# Substitutions in a nanobody against a Nitrososphaera LisH domain-containing protein

The target is a LisH domain-containing protein from Nitrososphaera.

Target sequence: MEQDELIGGSSLRAGLSRSRDVLGDEVMQVIFRYLERSGFRFSSDTKYPVSRVSMAIRDVLGDYGTDIIMKNLIHEVDNT

Starting nanobody, numbered sequentially rather than by antibody convention: EVQLVESGGGLVQPGGSLRLSCAASGFTLSIYSVIGWVRRAPGKGEELVARVRQFGGDTYYADSVKGRFTISADISKNTAYLQMNSLRVEDTAVYYCARLRLRRGGRVTILIWGQGTLVTVSS

Every structure and outcome described here is a computed prediction, and none rests on a measurement.

## Trial 1: Arg101 to Tyr

Changing the binder's Arg101 to Tyr, in CDR3, reduces predicted binding. Arginine hydrogen-bonds to target Thr80, whereas the tyrosine variant cannot be placed reliably on the target. The site may prefer a flexible, positive side chain to a neutral ring, and Arg101 stays.

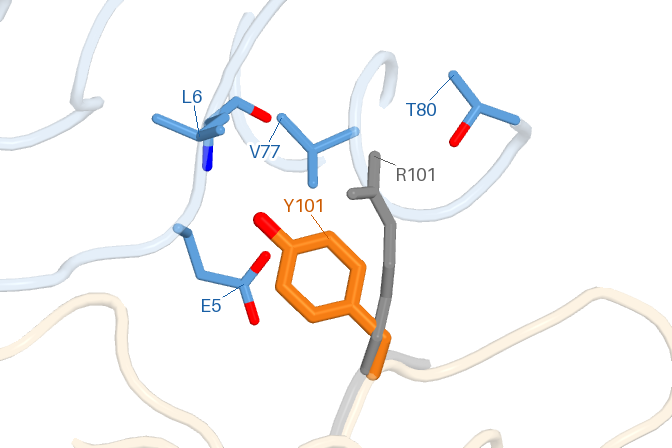
Arg101 to Tyr, overlaid on the earlier pose, with the old side chain gray, the new one orange and target Glu5, Leu6, Val77 and Thr80 blue. In every panel, a dashed line is a polar contact in that particular model; the discussion ignores those that don't recur across predictions.

## Trial 2: Thr28 to Asn

With Thr28 to Asn, in CDR1, predicted binding is essentially unchanged. Threonine grazes target Glu2, and asparagine adds only faint contact with Met1 and Asp4. Neither small polar residue seems to contribute much, so Thr28 remains.

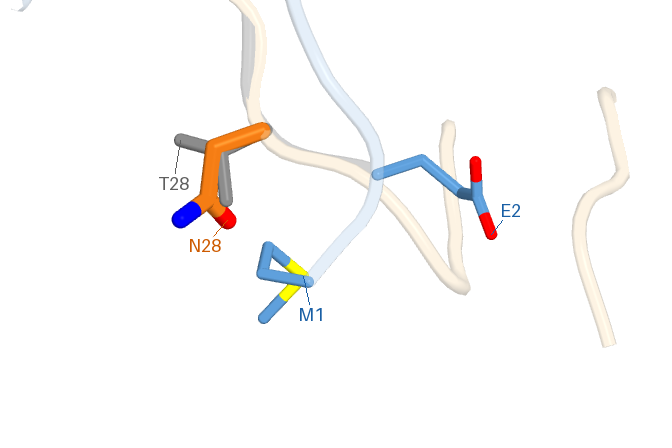
Thr28 to Asn, beside target Met1 and Glu2.

## Trial 3: Ser30 to Asn

The CDR1 substitution Ser30 to Asn makes the modelled interaction stronger. A glancing contact with target Asp4 gives way to one with Ser51, which hardly explains the gain. Elsewhere, binder Arg99 acquires a salt bridge to target Glu5, so the benefit may be indirect. Asn30 enters the working design.

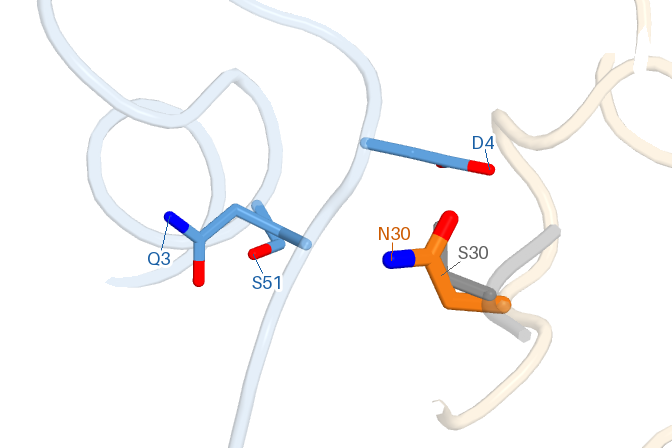
Ser30 to Asn, with target Gln3, Asp4 and Ser51.

## Trial 4: Phe27 to His and Leu100 to Arg

Pairing Phe27 to His in CDR1 with Leu100 to Arg in CDR3 greatly reduces predicted binding. Beforehand, Phe27 has no lasting target contact and Leu100 only brushes target Glu5; afterwards, the binding mode is uncertain. Either hydrophobic residue might support the binder's loops, but their effects cannot be separated. Both substitutions are dropped.

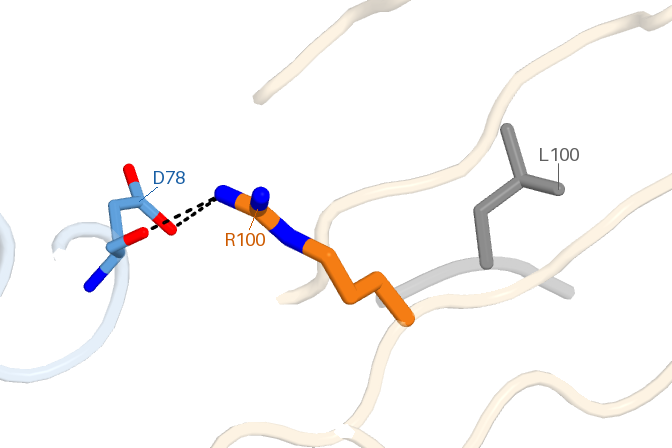
Leu100 to Arg, shown with target Asp78.

## Trial 5: Ser33 to His

Predicted binding stays about the same after Ser33 to His, in CDR1. Serine lightly touches target Glu5, while histidine hydrogen-bonds to the backbone of target Gln3, and binder Arg99 also gains a hydrogen bond to Gln3. These bonds bring no evident net benefit, and the working design keeps serine.

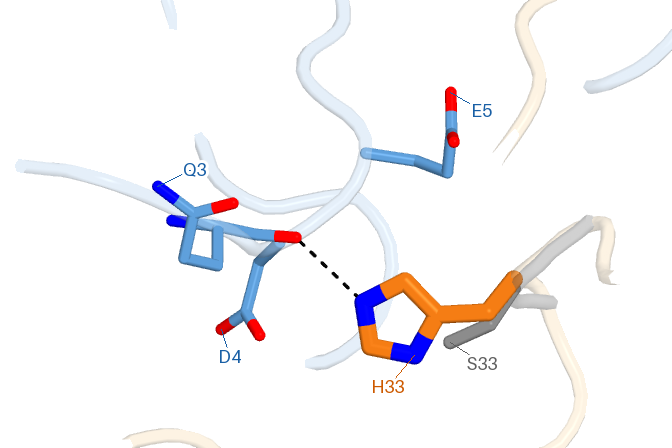
Ser33 to His, near target Gln3, Asp4 and Glu5.

## Trial 6: Arg53 to Phe and Arg99 to Tyr

When Arg53 to Phe in CDR2 accompanies Arg99 to Tyr in CDR3, the modelled interaction gets much weaker. In the working design, Arg53 lies against target Ile74 and forms a salt bridge with Asp78, while Arg99 pairs with target Glu5. Neutral rings can replace neither bridge, which may be why no dependable complex emerges. Their separate costs are unknown, and both arginines stay.

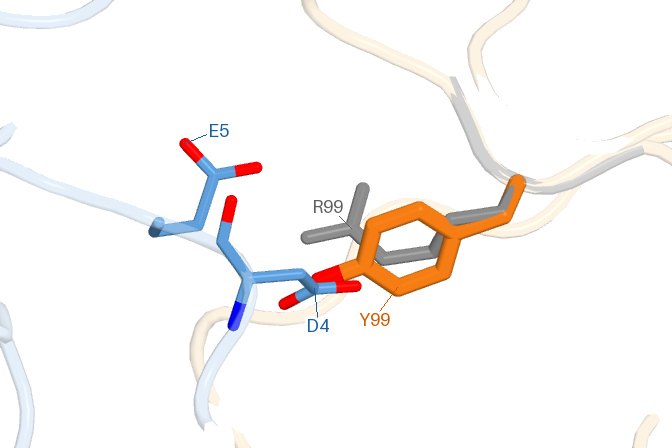
Arg99 to Tyr, superimposed on the earlier pose, with target Asp4 and Glu5.

## Trial 7: Ser33 to Lys

Ser33 to Lys, in CDR1, sharply reduces predicted binding. Serine's faint contact with target Glu5 might suggest an opening for a salt bridge, yet the lysine variant has no well-defined placement. A long, charged side chain may fit poorly where serine and histidine are tolerated. It is not retained.

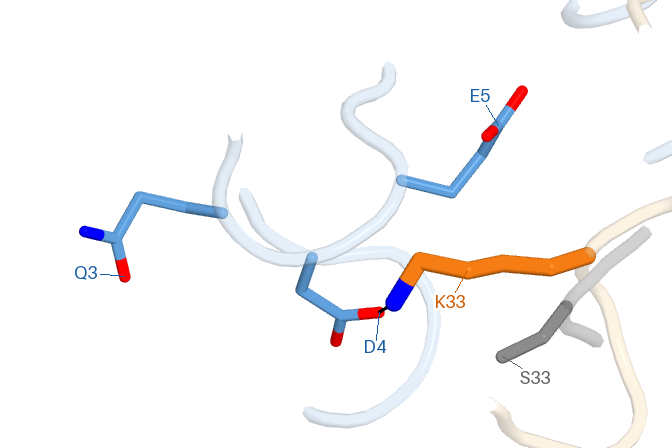
Ser33 to Lys, alongside target Gln3, Asp4 and Glu5.

## Trial 8: Phe55 to Trp

Enlarging Phe55 to Trp, in CDR2, leaves the modelled interaction far weaker. Phenylalanine rests against Asp67, Met70, Lys71 and Ile74 on a helical face of the target. With tryptophan the docking becomes uncertain, perhaps because the larger ring cannot fit the same space. Phe55 is kept.

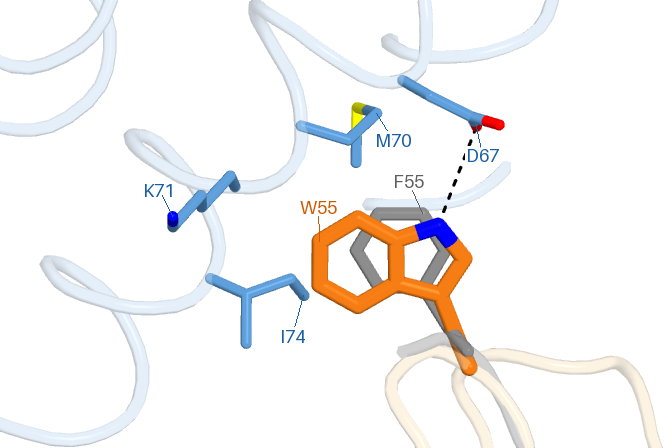
Phe55 to Trp, with target Asp67, Met70, Lys71 and Ile74.

## Trial 9: Leu111 to Asp

Leu111 to Asp, in CDR3, brings a large reduction in predicted binding. Leucine makes no consistent target contact, so direct contacts do not explain why the variant lacks a reliable placement. A charge here may disturb the loop's own packing. The working design retains leucine.

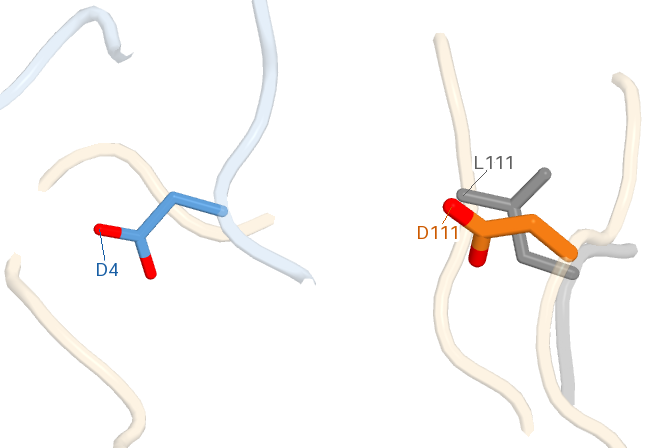
Leu111 to Asp, shown with target Asp4.

## Trial 10: Phe55 to Val

On shrinking Phe55 to Val, the modelled interaction gets much weaker. The short, branched side chain probably cannot cover target Asp67, Met70, Lys71 and Ile74 as the ring does, and no clear binding mode results. Hydrophobicity alone appears insufficient, and phenylalanine stays.

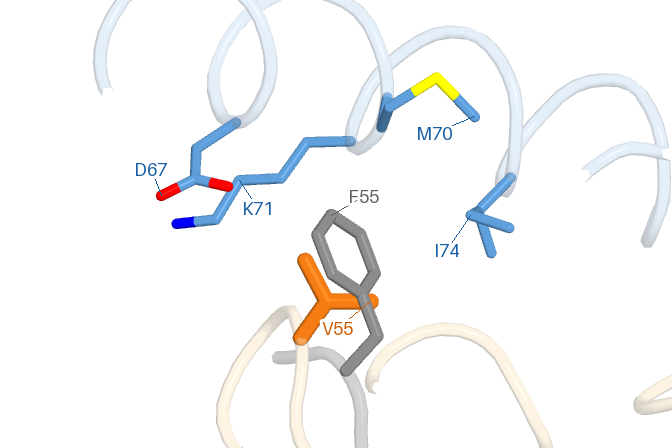
Phe55 to Val, beside target Asp67, Met70, Lys71 and Ile74.

## Trial 11: Arg101 to Lys

Arg101 to Lys, in CDR3, improves predicted binding. In the working design, arginine now only skims target Asp4. Lysine forms a salt bridge with target Glu5 and a hydrogen bond to the backbone of Val77. Since the charge is conserved, its compact ammonium group probably fits these partners better than the broad guanidinium does. Lys101 is carried forward.

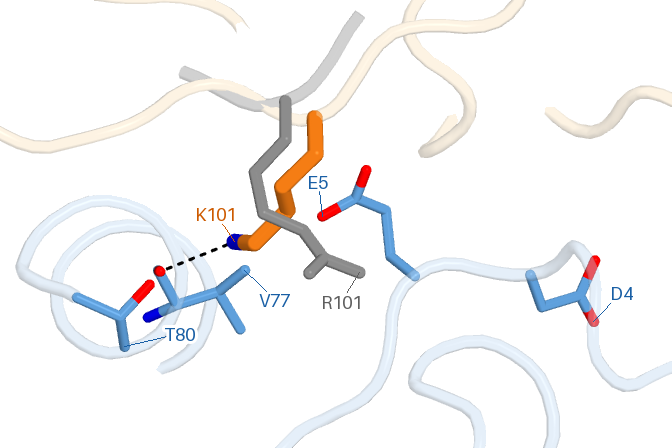
Arg101 to Lys, among target Asp4, Glu5, Val77 and Thr80.

## Trial 12: Ser33 to His

Ser33 to His returns, now alongside Lys101, and the modelled interaction gets stronger. Where serine has no persistent contact, histidine hydrogen-bonds to the backbone of target Gln3 and leans against Asp4. Binder Arg99 trades its salt bridge with Glu5 for packing and a hydrogen bond with Gln3.

Only Lys101 distinguishes this variant from that of trial 5. With lysine available to pair with Glu5, Arg99 may turn to Gln3 at less cost. His33 joins the working design.

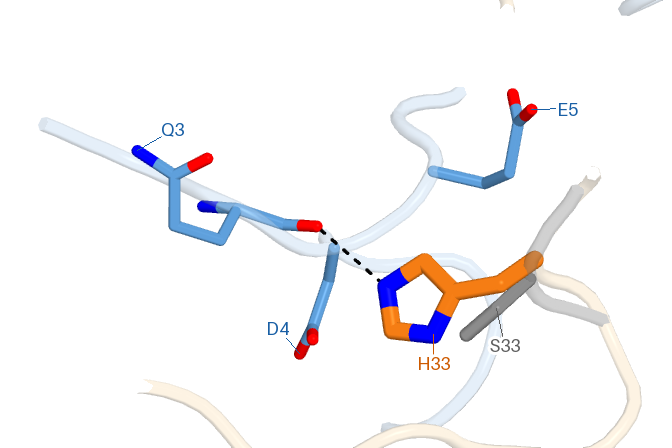
Ser33 to His, with target Gln3, Asp4 and Glu5.

## Trial 13: Arg99 to Asn and Leu100 to Asp

Together, the CDR3 substitutions Arg99 to Asn and Leu100 to Asp greatly reduce predicted binding. Arg99 holds target Gln3 through packing and hydrogen bonds, and Leu100 grazes Glu5; the variant has no trustworthy placement. Removing a positive charge and adding a negative one plausibly disfavors this acidic target loop, though neither change is isolated. Both are discarded.

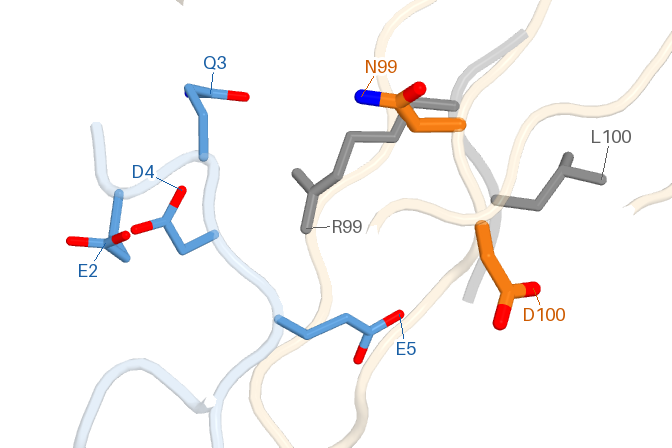
Arg99 to Asn and Leu100 to Asp, overlaid on the earlier pose, with target Glu2 through Glu5.

## Trial 14: Val34 to Phe and Arg104 to Lys

With Val34 to Phe in CDR1 and Arg104 to Lys in CDR3, the modelled interaction is far weaker. Position 34 shifts its marginal contact from target Glu5 to Asp78. Arg104 hydrogen-bonds to the backbones of target Asp78 and Asn79, whereas lysine merely rests against Asn79.

Meanwhile, binder His33 gains a hydrogen bond to target Asp4, and binder Arg99 leaves Gln3 for Glu5. The lost bonds, the added bulk at position 34, or both could be responsible. Neither substitution is kept.

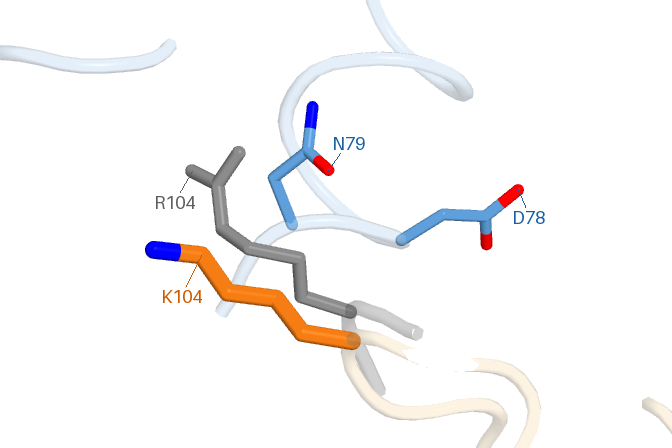
Arg104 to Lys, next to target Asp78 and Asn79.

## Trial 15: Leu102 to Ile and Thr109 to Asp

After Leu102 to Ile and Thr109 to Asp, both in CDR3, predicted binding is improved. Isoleucine sits against target Asp78 as leucine does, and neither residue at position 109 engages the target steadily. The contacts neither explain the gain nor assign it to one substitution. Both enter the working design.

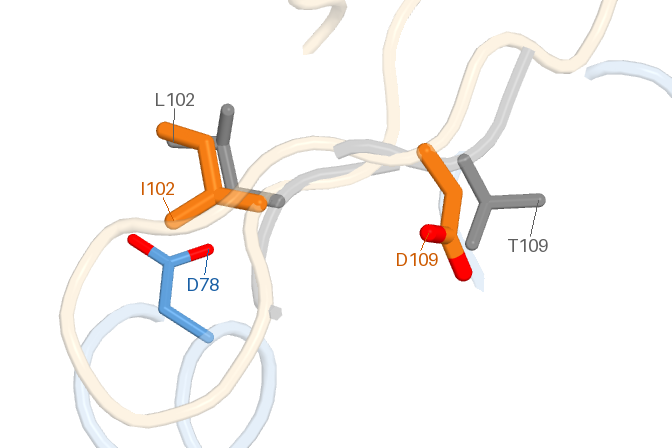
Leu102 to Ile and Thr109 to Asp, with target Asp78.

## Trial 16: Tyr32 to Trp and Phe55 to Val

Combining Tyr32 to Trp in CDR1 with Phe55 to Val in CDR2 severely reduces predicted binding. Tyr32 covers target Val50, Ser51, Ser54, Met70 and Ile74 and hydrogen-bonds to Ser54, while Phe55 shares Met70 and Ile74. The variant cannot be docked with confidence and is set aside. Valine alone is very costly in trial 10, so tryptophan's effect remains unknown.

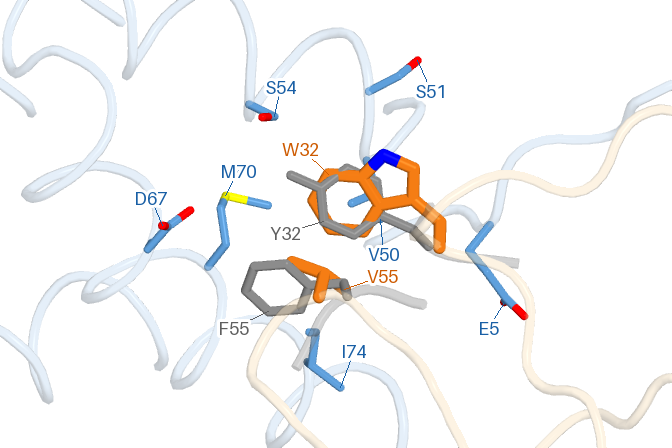
Tyr32 to Trp and Phe55 to Val, with target residues including Val50, Ser54, Met70 and Ile74.

## Trial 17: Phe55 to Met

Phe55 to Met makes the modelled interaction much weaker. The ring's packing against target Asp67, Met70, Lys71 and Ile74 gives way to an ill-defined complex. Methionine is hydrophobic and fairly large, so its flexibility or lack of a flat face may be the difficulty. Phe55 remains.

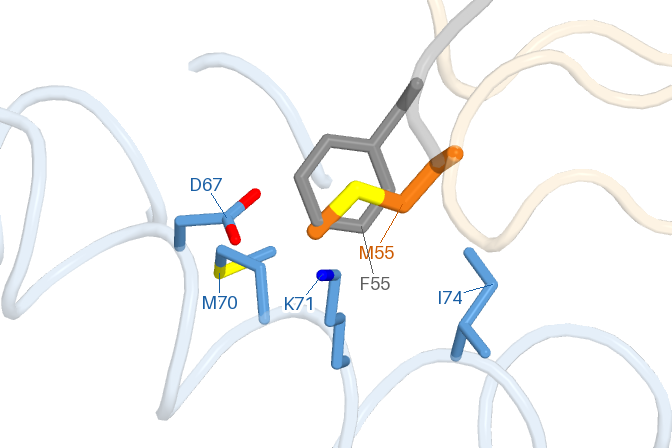
Phe55 to Met, near target Asp67, Met70, Lys71 and Ile74.

## The resulting design and what the predictions favor

The best design overall comes from trial 15 and carries Ser30 to Asn, Ser33 to His, Arg101 to Lys, Leu102 to Ile and Thr109 to Asp. Its predicted binding is greatly improved over the start, and its interface is modelled with confidence.

Final sequence: EVQLVESGGGLVQPGGSLRLSCAASGFTLNIYHVIGWVRRAPGKGEELVARVRQFGGDTYYADSVKGRFTISADISKNTAYLQMNSLRVEDTAVYYCARLKIRRGGRVDILIWGQGTLVTVSS

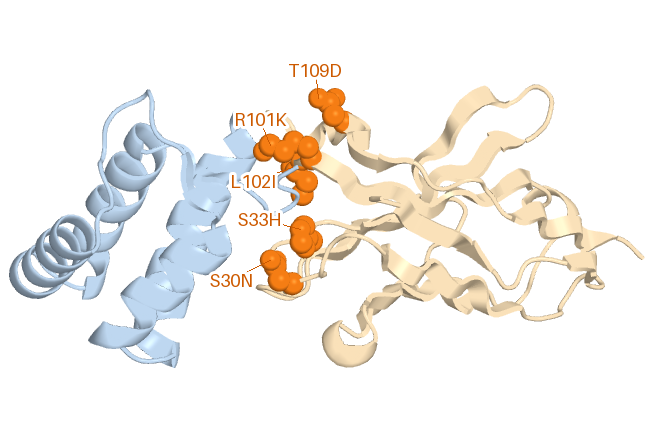
The final complex, with the target pale blue, the binder pale orange and side chains that differ from the start as orange spheres.

Against the target's helical surface around Met70 and Ile74, the predictions favor the binder's aromatic pair, Tyr32 and Phe55. Position 55 prefers phenylalanine to the larger, smaller and more flexible alternatives tried. The case for Tyr32 rests on its contacts, since it is never changed alone.

Around the target's N-terminal loop and C-terminal end, they favor well-placed positive charges and hydrogen-bond donors. In the final model, binder Arg53 bridges target Glu5 and Asp78, binder His33 and Arg99 hold target Gln3, and binder Lys101 hydrogen-bonds to target Thr80 and the Val77 backbone. Binder Ile102 and Arg104 lie along target Asp78 and Asn79. Context matters: His33 helps only once Lys101 is present, and Asn30 helps despite scant contact.

The predictions disfavor lysine at binder position 33, tyrosine at 101 and the paired substitutions that remove Arg53, Arg99 or Arg104. They also favor keeping Leu111 and, less certainly, Phe27, Val34 and Leu100, since a hydrophobic residue with little target contact may still help shape the binding loops.